# Designing a minibinder against a DUF2513 domain-containing protein from Gemella

Target sequence: MKLNFDLIRELLLECESKSNDSKLSQSEIDVFIRNNDYSLEEVAYHIQRLLEAGFVKGKVEILNGLIVIYRISCITWDGHHFLDTIRSEKVWDTAKKVSKELGIRSLSAFFQIATTTASQMITNYL

Starting binder: DKVSRFYYDSDKQELYKDGVLVEEIIYGIVALNIRVTVLIDGVETTYKKAVEVMFIVGKGSAYVNIFYKDDSYVIIDLNGKDAEIEVVELDPNQ

Co-folded model of the target and the binder:
Amino acid sequence: MKLNFDLIRELLLECESKSNDSKLSQSEIDVFIRNNDYSLEEVAYHIQRLLEAGFVKGKVEILNGLIVIYRISCITWDGHHFLDTIRSEKVWDTAKKVSKELGIRSLSAFFQIATTTASQMITNYL
Amino acid sequence: DKVSRFYYDSDKQELYKDGVLVEEIIYGIVALNIRVTVLIDGVETTYKKAVEVMFIVGKGSAYVNIFYKDDSYVIIDLNGKDAEIEVVELDPNQ
Repeated sequence: MKLNFDLIRELLLECESKSNDSKLSQSEIDVFIRNNDYSLEEVAYHIQRLLEAGFVKGKVEILNGLIVIYRISCITWDGHHFLDTIRSEKVWDTAKKVSKELGIRSLSAFFQIATTTASQMITNYL
Repeated sequence: DKVSRFYYDSDKQELYKDGVLVEEIIYGIVALNIRVTVLIDGVETTYKKAVEVMFIVGKGSAYVNIFYKDDSYVIIDLNGKDAEIEVVELDPNQ
């Protein structure tokens, strides 16, 4: 399955919108899936990528080929830093464009591009 | 109080809610105070003060997940077992 950076950003923004702990329960993820016309498999794949990157805490558990647990318990310090970097639409759009041109397929490499983009924009305005 | 009665037929691998087939792979109940009573092979187990109950039935597998306010959970494996599950939505202070 191909990494969808827009889904990554949407999941983090959804977590941040919660009043407590930036958590998404299993039922809240079901609502998110339904409202945004994603599949559970797609969302679980991206939660796993966020877990691997250390941007969230949470759990994805598969038993007998069935996704039975899928939840985010919080956004980590690194996850908040990532979200703050990509919150700017200019940084976001540029990072996606550069990542597409360079064939970037990992969240870690995408974050490096977003960080560089943000730094260049700050330098240009100073 | 709102009561929902579920039956899992292990031979058919089908979940029924109040006698009606549940066609969704994932069926959930969310409330402030849920009591779940599970009867399997004559053994009754009661789970109190849950906030979310999720039935996951498909691809030859069946589970009931019970979630609590503190983010803890229990996974109940229904595979190969007929089960009666009563879900009661209670007043938050009971």

All structures and binding changes described here were predicted by computer, not measured in the laboratory.

## Contacts with the target's helix and strands

The starting binder was the first reference. The first variant changed two binder residues, Glu52His and Met54Tyr. Glu52 had hydrogen-bonded to the backbone of target Ser27, and Met54 had rested against target Gln26, both in a helix. Predicted binding after these edits deteriorated. No reliable pose emerged; two rings may have fitted poorly where flexible side chains had been.

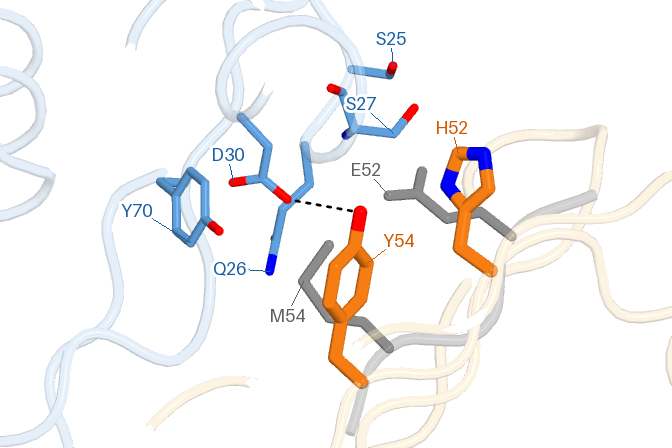
Met54Tyr and Glu52His near target Gln26 and Ser27, with old side chains gray, new ones orange and target residues blue. Dashes in these pictures mark polar contacts in a single prediction; the description keeps to bonds found in a majority of the models.

Phe67Tyr, Asp71Glu and Tyr73Lys came next. Phe67 had lain against target Gln26, Ile69 and Arg71, Asp71 had formed a salt bridge with that arginine, and Tyr73 had touched target Ile69. Versus the reference, the variant was predicted to bind far worse. Its placement was uncertain, but added polarity around target Ile69 was a plausible cause.

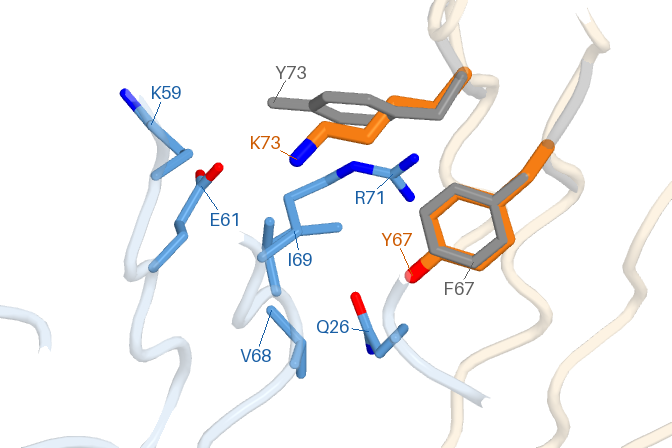
Phe67Tyr and Tyr73Lys, overlaid on the reference pose, near target Gln26, Ile69 and Arg71.

Ser61Leu enlarged a residue that had only grazed target Asn64 and Leu66. Modelled binding with this edit worsened sharply. No dependable pose resulted, and the earlier contacts offered no explanation.

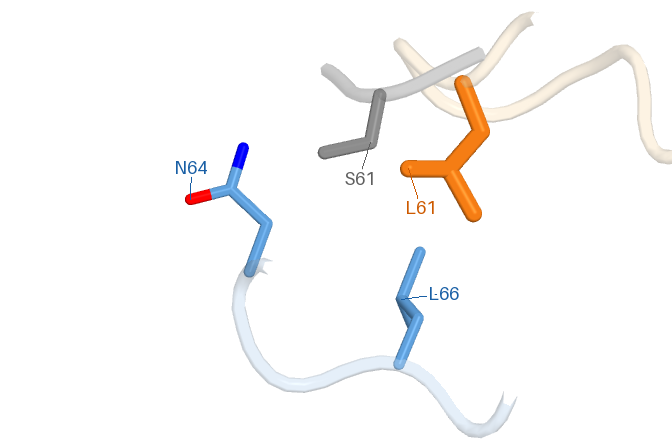
Ser61Leu beside target Asn64 and Leu66.

Ile26Val, Tyr63Phe and Tyr73Leu were combined. Ile26 had brushed target Asp30, Leu40 and Tyr70. Tyr63 had covered target Leu63, Leu66 and Val68 and hydrogen-bonded to target Asn64, while Tyr73 had met target Ile69. Computed binding deteriorated greatly, leaving no trustworthy pose. All three side chains became smaller, but none could be singled out.

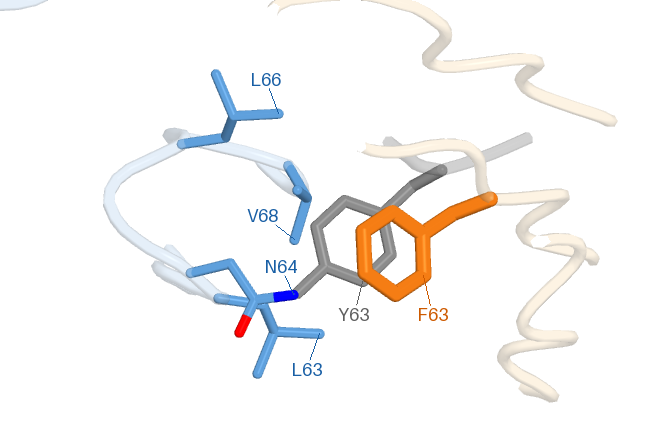
Tyr63Phe among target Leu63, Asn64, Leu66 and Val68.

Asp71His replaced the acid paired with target Arg71. Against the reference, this variant was expected to bind worse. Its pose was unresolved, but a largely neutral histidine probably could not sustain the salt bridge.

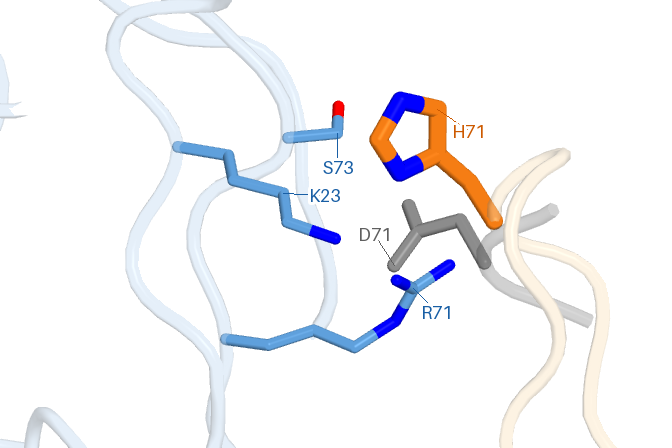
Asp71His near target Lys23, Arg71 and Ser73.

## Around target Leu66 and Ile69

Ile25Pro altered a binder loop with no steady target contact, and Gly58Asp a strand residue that had skimmed target Leu66. Predicted binding with the pair improved, making this the reference. Asp58 leaned on target Leu66, and binder Tyr73 gained a hydrogen bond to target Glu61. Replacing glycine and introducing proline may both have stiffened the binder, though their effects were not separated.

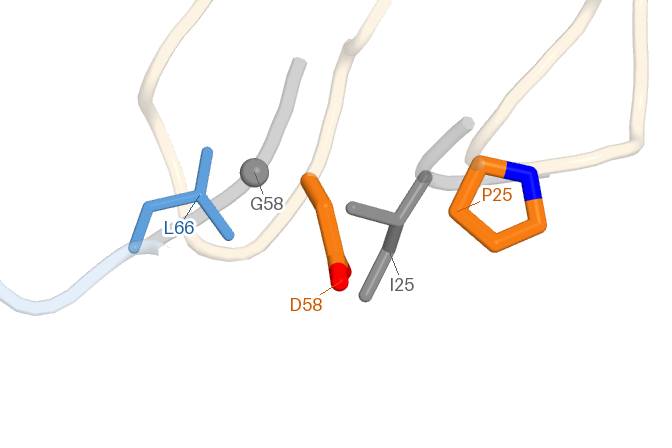
Gly58Asp and Ile25Pro, with target Leu66.

Ile26Val was then joined by Glu52Gln and Phe67Met. Ile26 had been peripheral, Glu52 had made two hydrogen bonds to target Ser27, and Phe67 had spanned target Gln26, Ile69 and Arg71. Modelled binding after these edits deteriorated severely. No credible pose remained, perhaps because a charge and a flat ring were lost together.

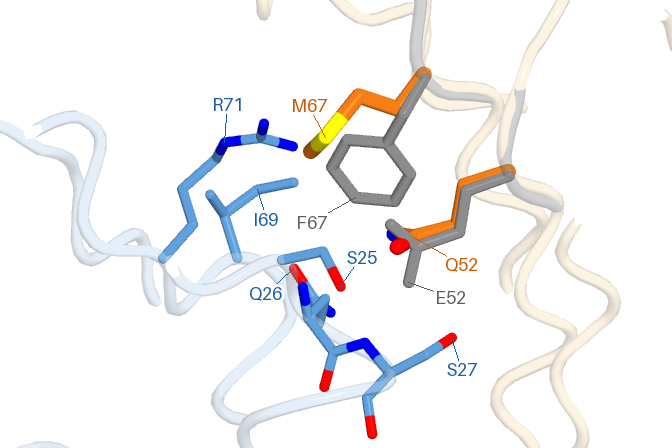
Glu52Gln and Phe67Met, overlaid on the reference pose, near target Gln26, Ser27, Ile69 and Arg71.

Tyr63Phe, now alone, removed the hydroxyl from the ring that had bonded to target Asn64. Versus the reference, it was predicted to bind about equally well, and it was not kept. Phe63 still contacted target Leu63, Asn64, Leu66 and Val68, suggesting that hydrophobic packing mattered more than the hydrogen bond.

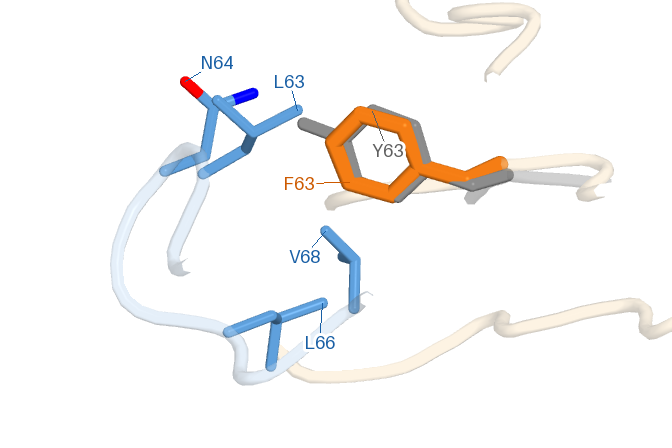
Tyr63Phe against target Leu63, Asn64, Leu66 and Val68.

Asp58Ile and Phe67Trp changed the residue resting on target Leu66 and the ring between target Gln26, Ile69 and Arg71. Computed binding with them worsened greatly, and no convincing pose was found. Tryptophan may have been too bulky, although Ile58 could also have contributed.

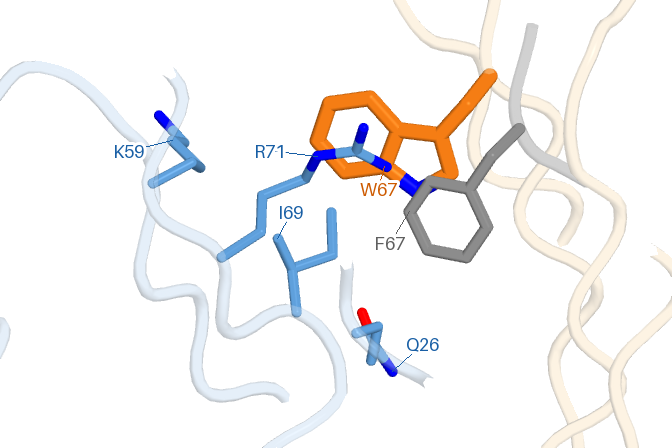
Phe67Trp near target Gln26, Lys59, Ile69 and Arg71.

Ser61Leu was repeated with Pro25 and Asp58 present; the serine still made only slight contact with target Asn64 and Leu66. Predicted binding after this edit improved, and the variant became the reference. Leu61 packed against both residues, while binder Glu52 gained a salt bridge to target Arg71 and binder Tyr73 reached target Lys59. Leucine probably extended the hydrophobic patch. Given its earlier result, that benefit apparently depended on the rest of the binder.

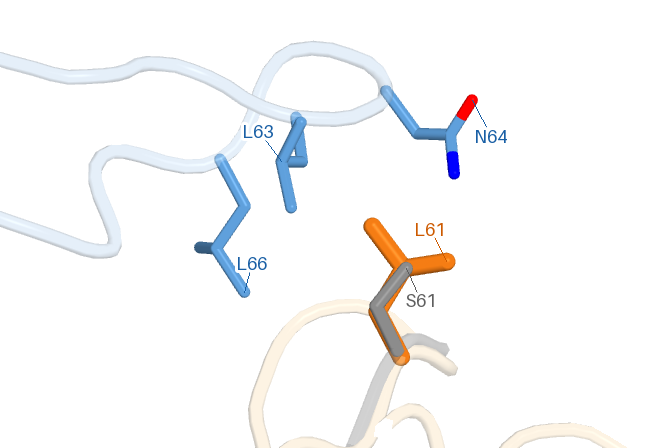
Ser61Leu beside target Leu63, Asn64 and Leu66.

Val30Thr changed a residue at the fringe of target Ser27, and Leu61Ser withdrew the leucine from target Asn64 and Leu66. Relative to the reference, the variant was expected to bind worse. Thr30 stayed marginal and Ser61 scarcely reached its neighbors, so lost leucine packing was the likelier cause.

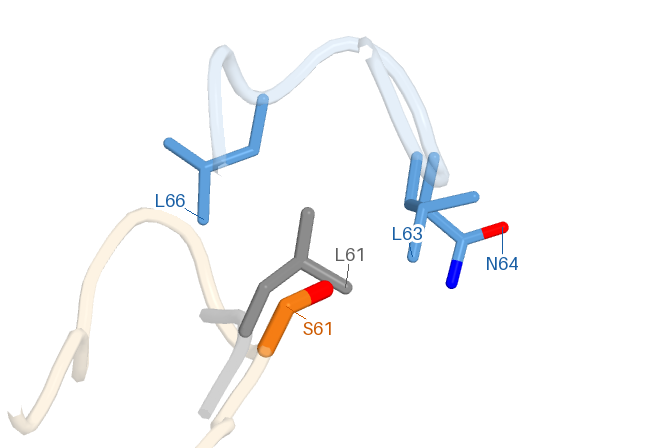
Leu61Ser beside target Leu63, Asn64 and Leu66.

## Along the target strand from Val68 to Arg71

Met54Leu, Lys69Gln and Tyr73Ile followed. Met54 had touched target Gln26 and Ser27, and binder Lys69 had grazed target Lys23. Tyr73 had lain on target Lys59 and Ile69 and hydrogen-bonded to target Glu61. Modelled binding with these edits worsened markedly. Leu54 kept only target Gln26, Ile73 kept only target Ile69, and Gln69 remained marginal. Binder Glu52 also lost its salt bridge, and binder Phe67 left target Ile69. Shorter side chains at 54 and 73 probably could not span the same surface.

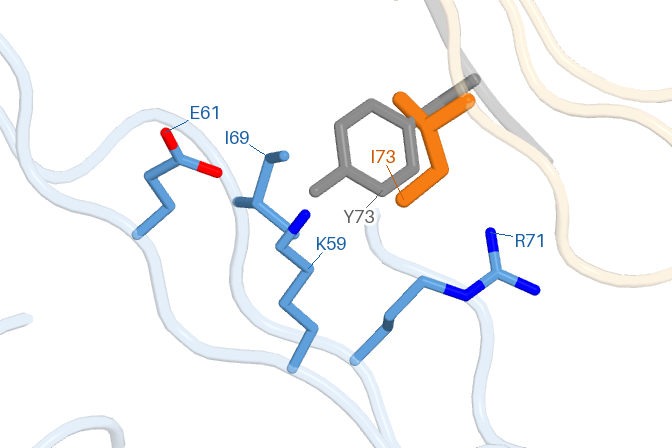
Tyr73Ile near target Lys59, Glu61, Ile69 and Arg71.

Lys48Thr, Asn65Pro and Ile66Val were made together. Only Asn65 had steadily contacted the target, through a hydrogen bond to the backbone of its Val68. Computed binding after these edits improved, and all three entered the reference. Pro65 nestled against target Val68 and Ile69, and binder Ile75 also reached that valine, although binder Met54 left target Ser27. Nonpolar packing may have outweighed the lost hydrogen bond, but the other two edits could have helped indirectly.

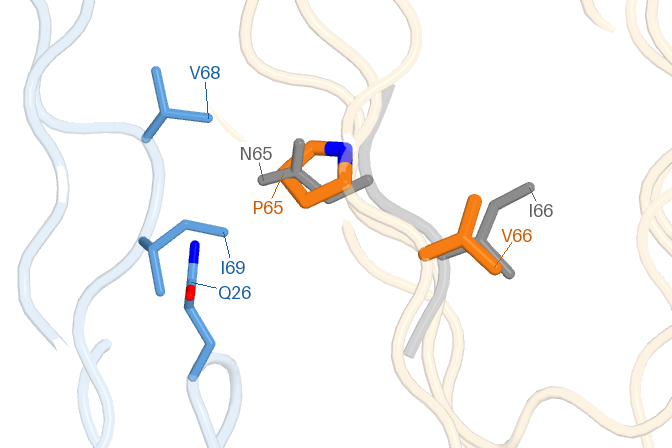
Asn65Pro and Ile66Val, with target Gln26, Val68 and Ile69.

Phe67Ala removed the ring lying against target Gln26, Ile69 and Arg71. Versus the reference, the variant was predicted to bind far worse, with no reliable pose. This single edit implicated the ring directly: a methyl group presumably left its space unfilled.

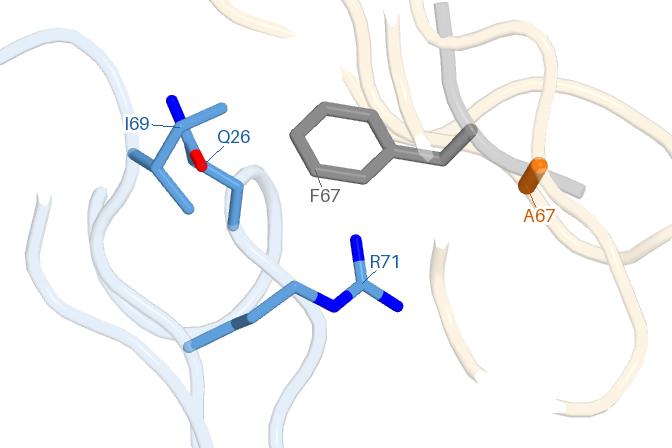
Phe67Ala, overlaid on the reference pose, near target Gln26, Ile69 and Arg71.

Gly28Ser altered a residue that had skimmed target Ser27, while Asp71Arg reversed a charge now paired with target Lys23 and Arg71. Expected binding with these edits worsened. Ser28 remained peripheral. The new arginine paired with target Asp21, touched target Ser73 and made a backbone hydrogen bond with target Arg71, but sat near the positive target Lys23. Binder Glu52 lost its salt bridge, and binder Pro65 left target Ile69. As with histidine, giving up the negative charge was the probable cost.

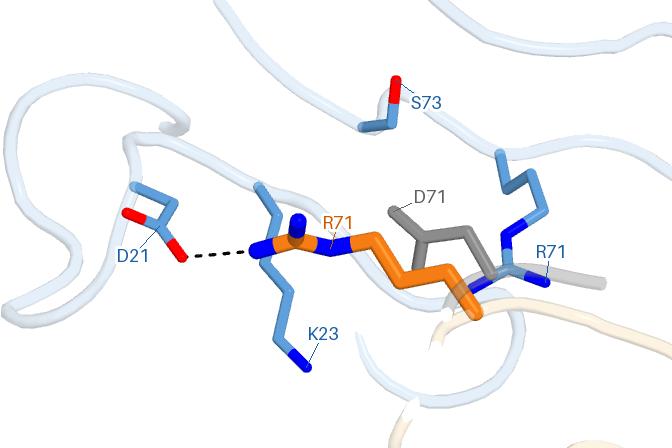
Asp71Arg among target Asp21, Lys23, Arg71 and Ser73.

## The hydrophobic patch and the Ser27 edge

Asp58Asn changed a residue by then only brushing target Leu66, and Tyr63His the ring contacting target Leu63, Asn64, Leu66 and Val68. Predicted binding after the pair deteriorated sharply. Asn58 packed against target Leu66, but His63 kept only target Leu63 and Val68, and binder Pro65 and Ile75 both left that valine. Since phenylalanine had been tolerated, histidine was probably too small and polar for this patch.

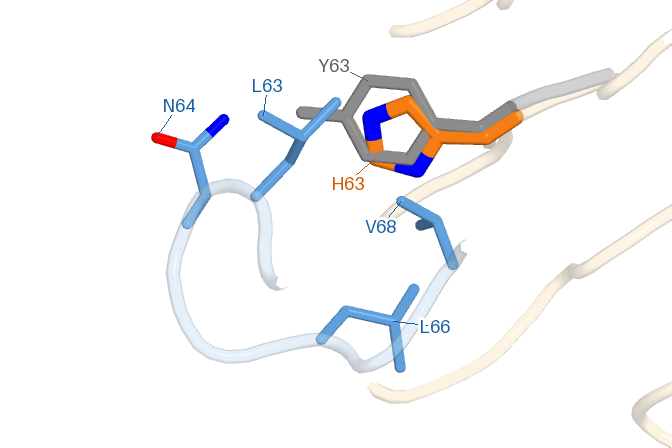
Tyr63His near target Leu63, Asn64, Leu66 and Val68.

Ile26Thr and Glu52Phe replaced a residue grazing target Asp30, Leu40 and Tyr70 and the acid bonded to target Ser27 and Arg71. Compared with the reference, the variant was modelled to bind far worse and lacked a credible pose. Phenylalanine could not make those polar bonds, a likely cause, though Thr26 may also have mattered.

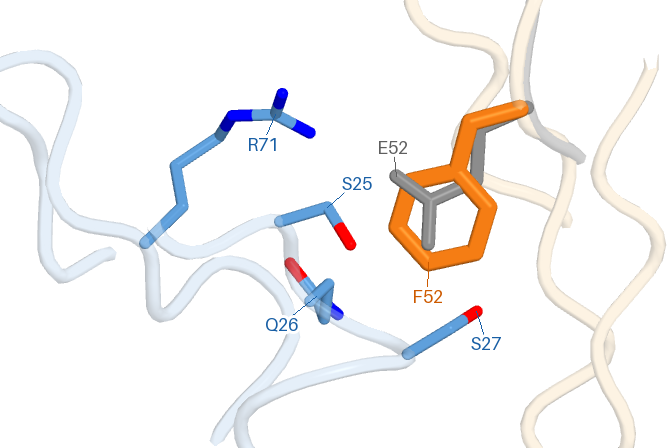
Glu52Phe, overlaid on the reference pose, near target Gln26, Ser27 and Arg71.

Glu52Asp shortened that same acid, and Ile56Met replaced a residue resting on target Leu66 and Val68. Computed binding with these edits held roughly steady, and the reference was retained. Asp52 kept one hydrogen bond to target Ser27 but no salt bridge, while Met56 touched target Val68 and Tyr70. Binder Met54 and Asp71 gained packing on target Ser27 and Lys23, respectively, as binder Tyr63 left target Leu66 and binder Pro65 left target Ile69. Gains and losses apparently balanced.

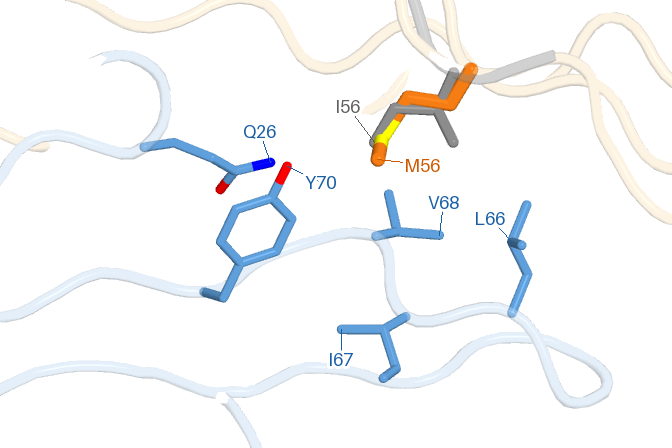
Ile56Met near target Leu66, Val68 and Tyr70.

## What the target asks of a binder

The best design carried Ile25Pro, Lys48Thr, Gly58Asp, Ser61Leu, Asn65Pro and Ile66Val, and was predicted to bind far better than the start, with a confidently modelled interface.

Final binder: DKVSRFYYDSDKQELYKDGVLVEEPIYGIVALNIRVTVLIDGVETTYTKAVEVMFIVDKGLAYVPVFYKDDSYVIIDLNGKDAEIEVVELDPNQ

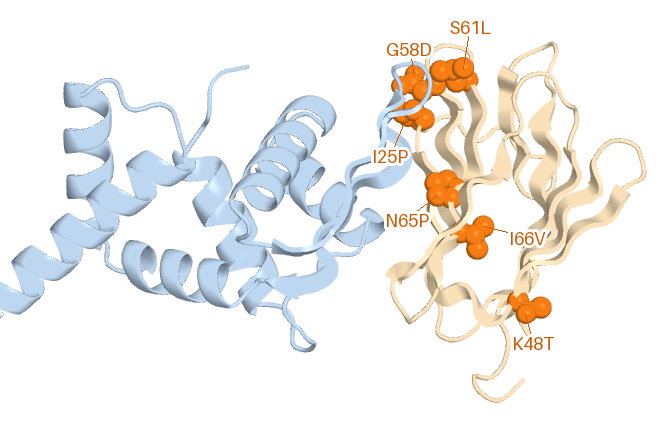
The final complex, with the target pale blue, the binder pale orange and side chains differing from the start as orange spheres.

The predictions favored nonpolar coverage of target Leu63, Leu66, Val68 and Ile69, supplied by binder Ile56, Leu61, Tyr63, Pro65 and Ile75. Position 63 accepted tyrosine or phenylalanine, whereas Leu61 helped only once Pro25 and Asp58 were present. Phenylalanine was favored at binder position 67, where every variant with a replacement fared far worse, though only alanine was tested alone.

Around this patch, the models favored acids at binder positions 52, facing target Ser27 and Arg71, and 71, facing target Lys23 and Arg71. Binder Met54 covered target Gln26, binder Tyr73 combined packing with a hydrogen bond to target Glu61, and binder Lys59 paired with target Glu41. The predictions argued against removing either acid or swapping the rings at 63, 67 and 73 for smaller or more polar side chains, although much of that evidence came from combined edits.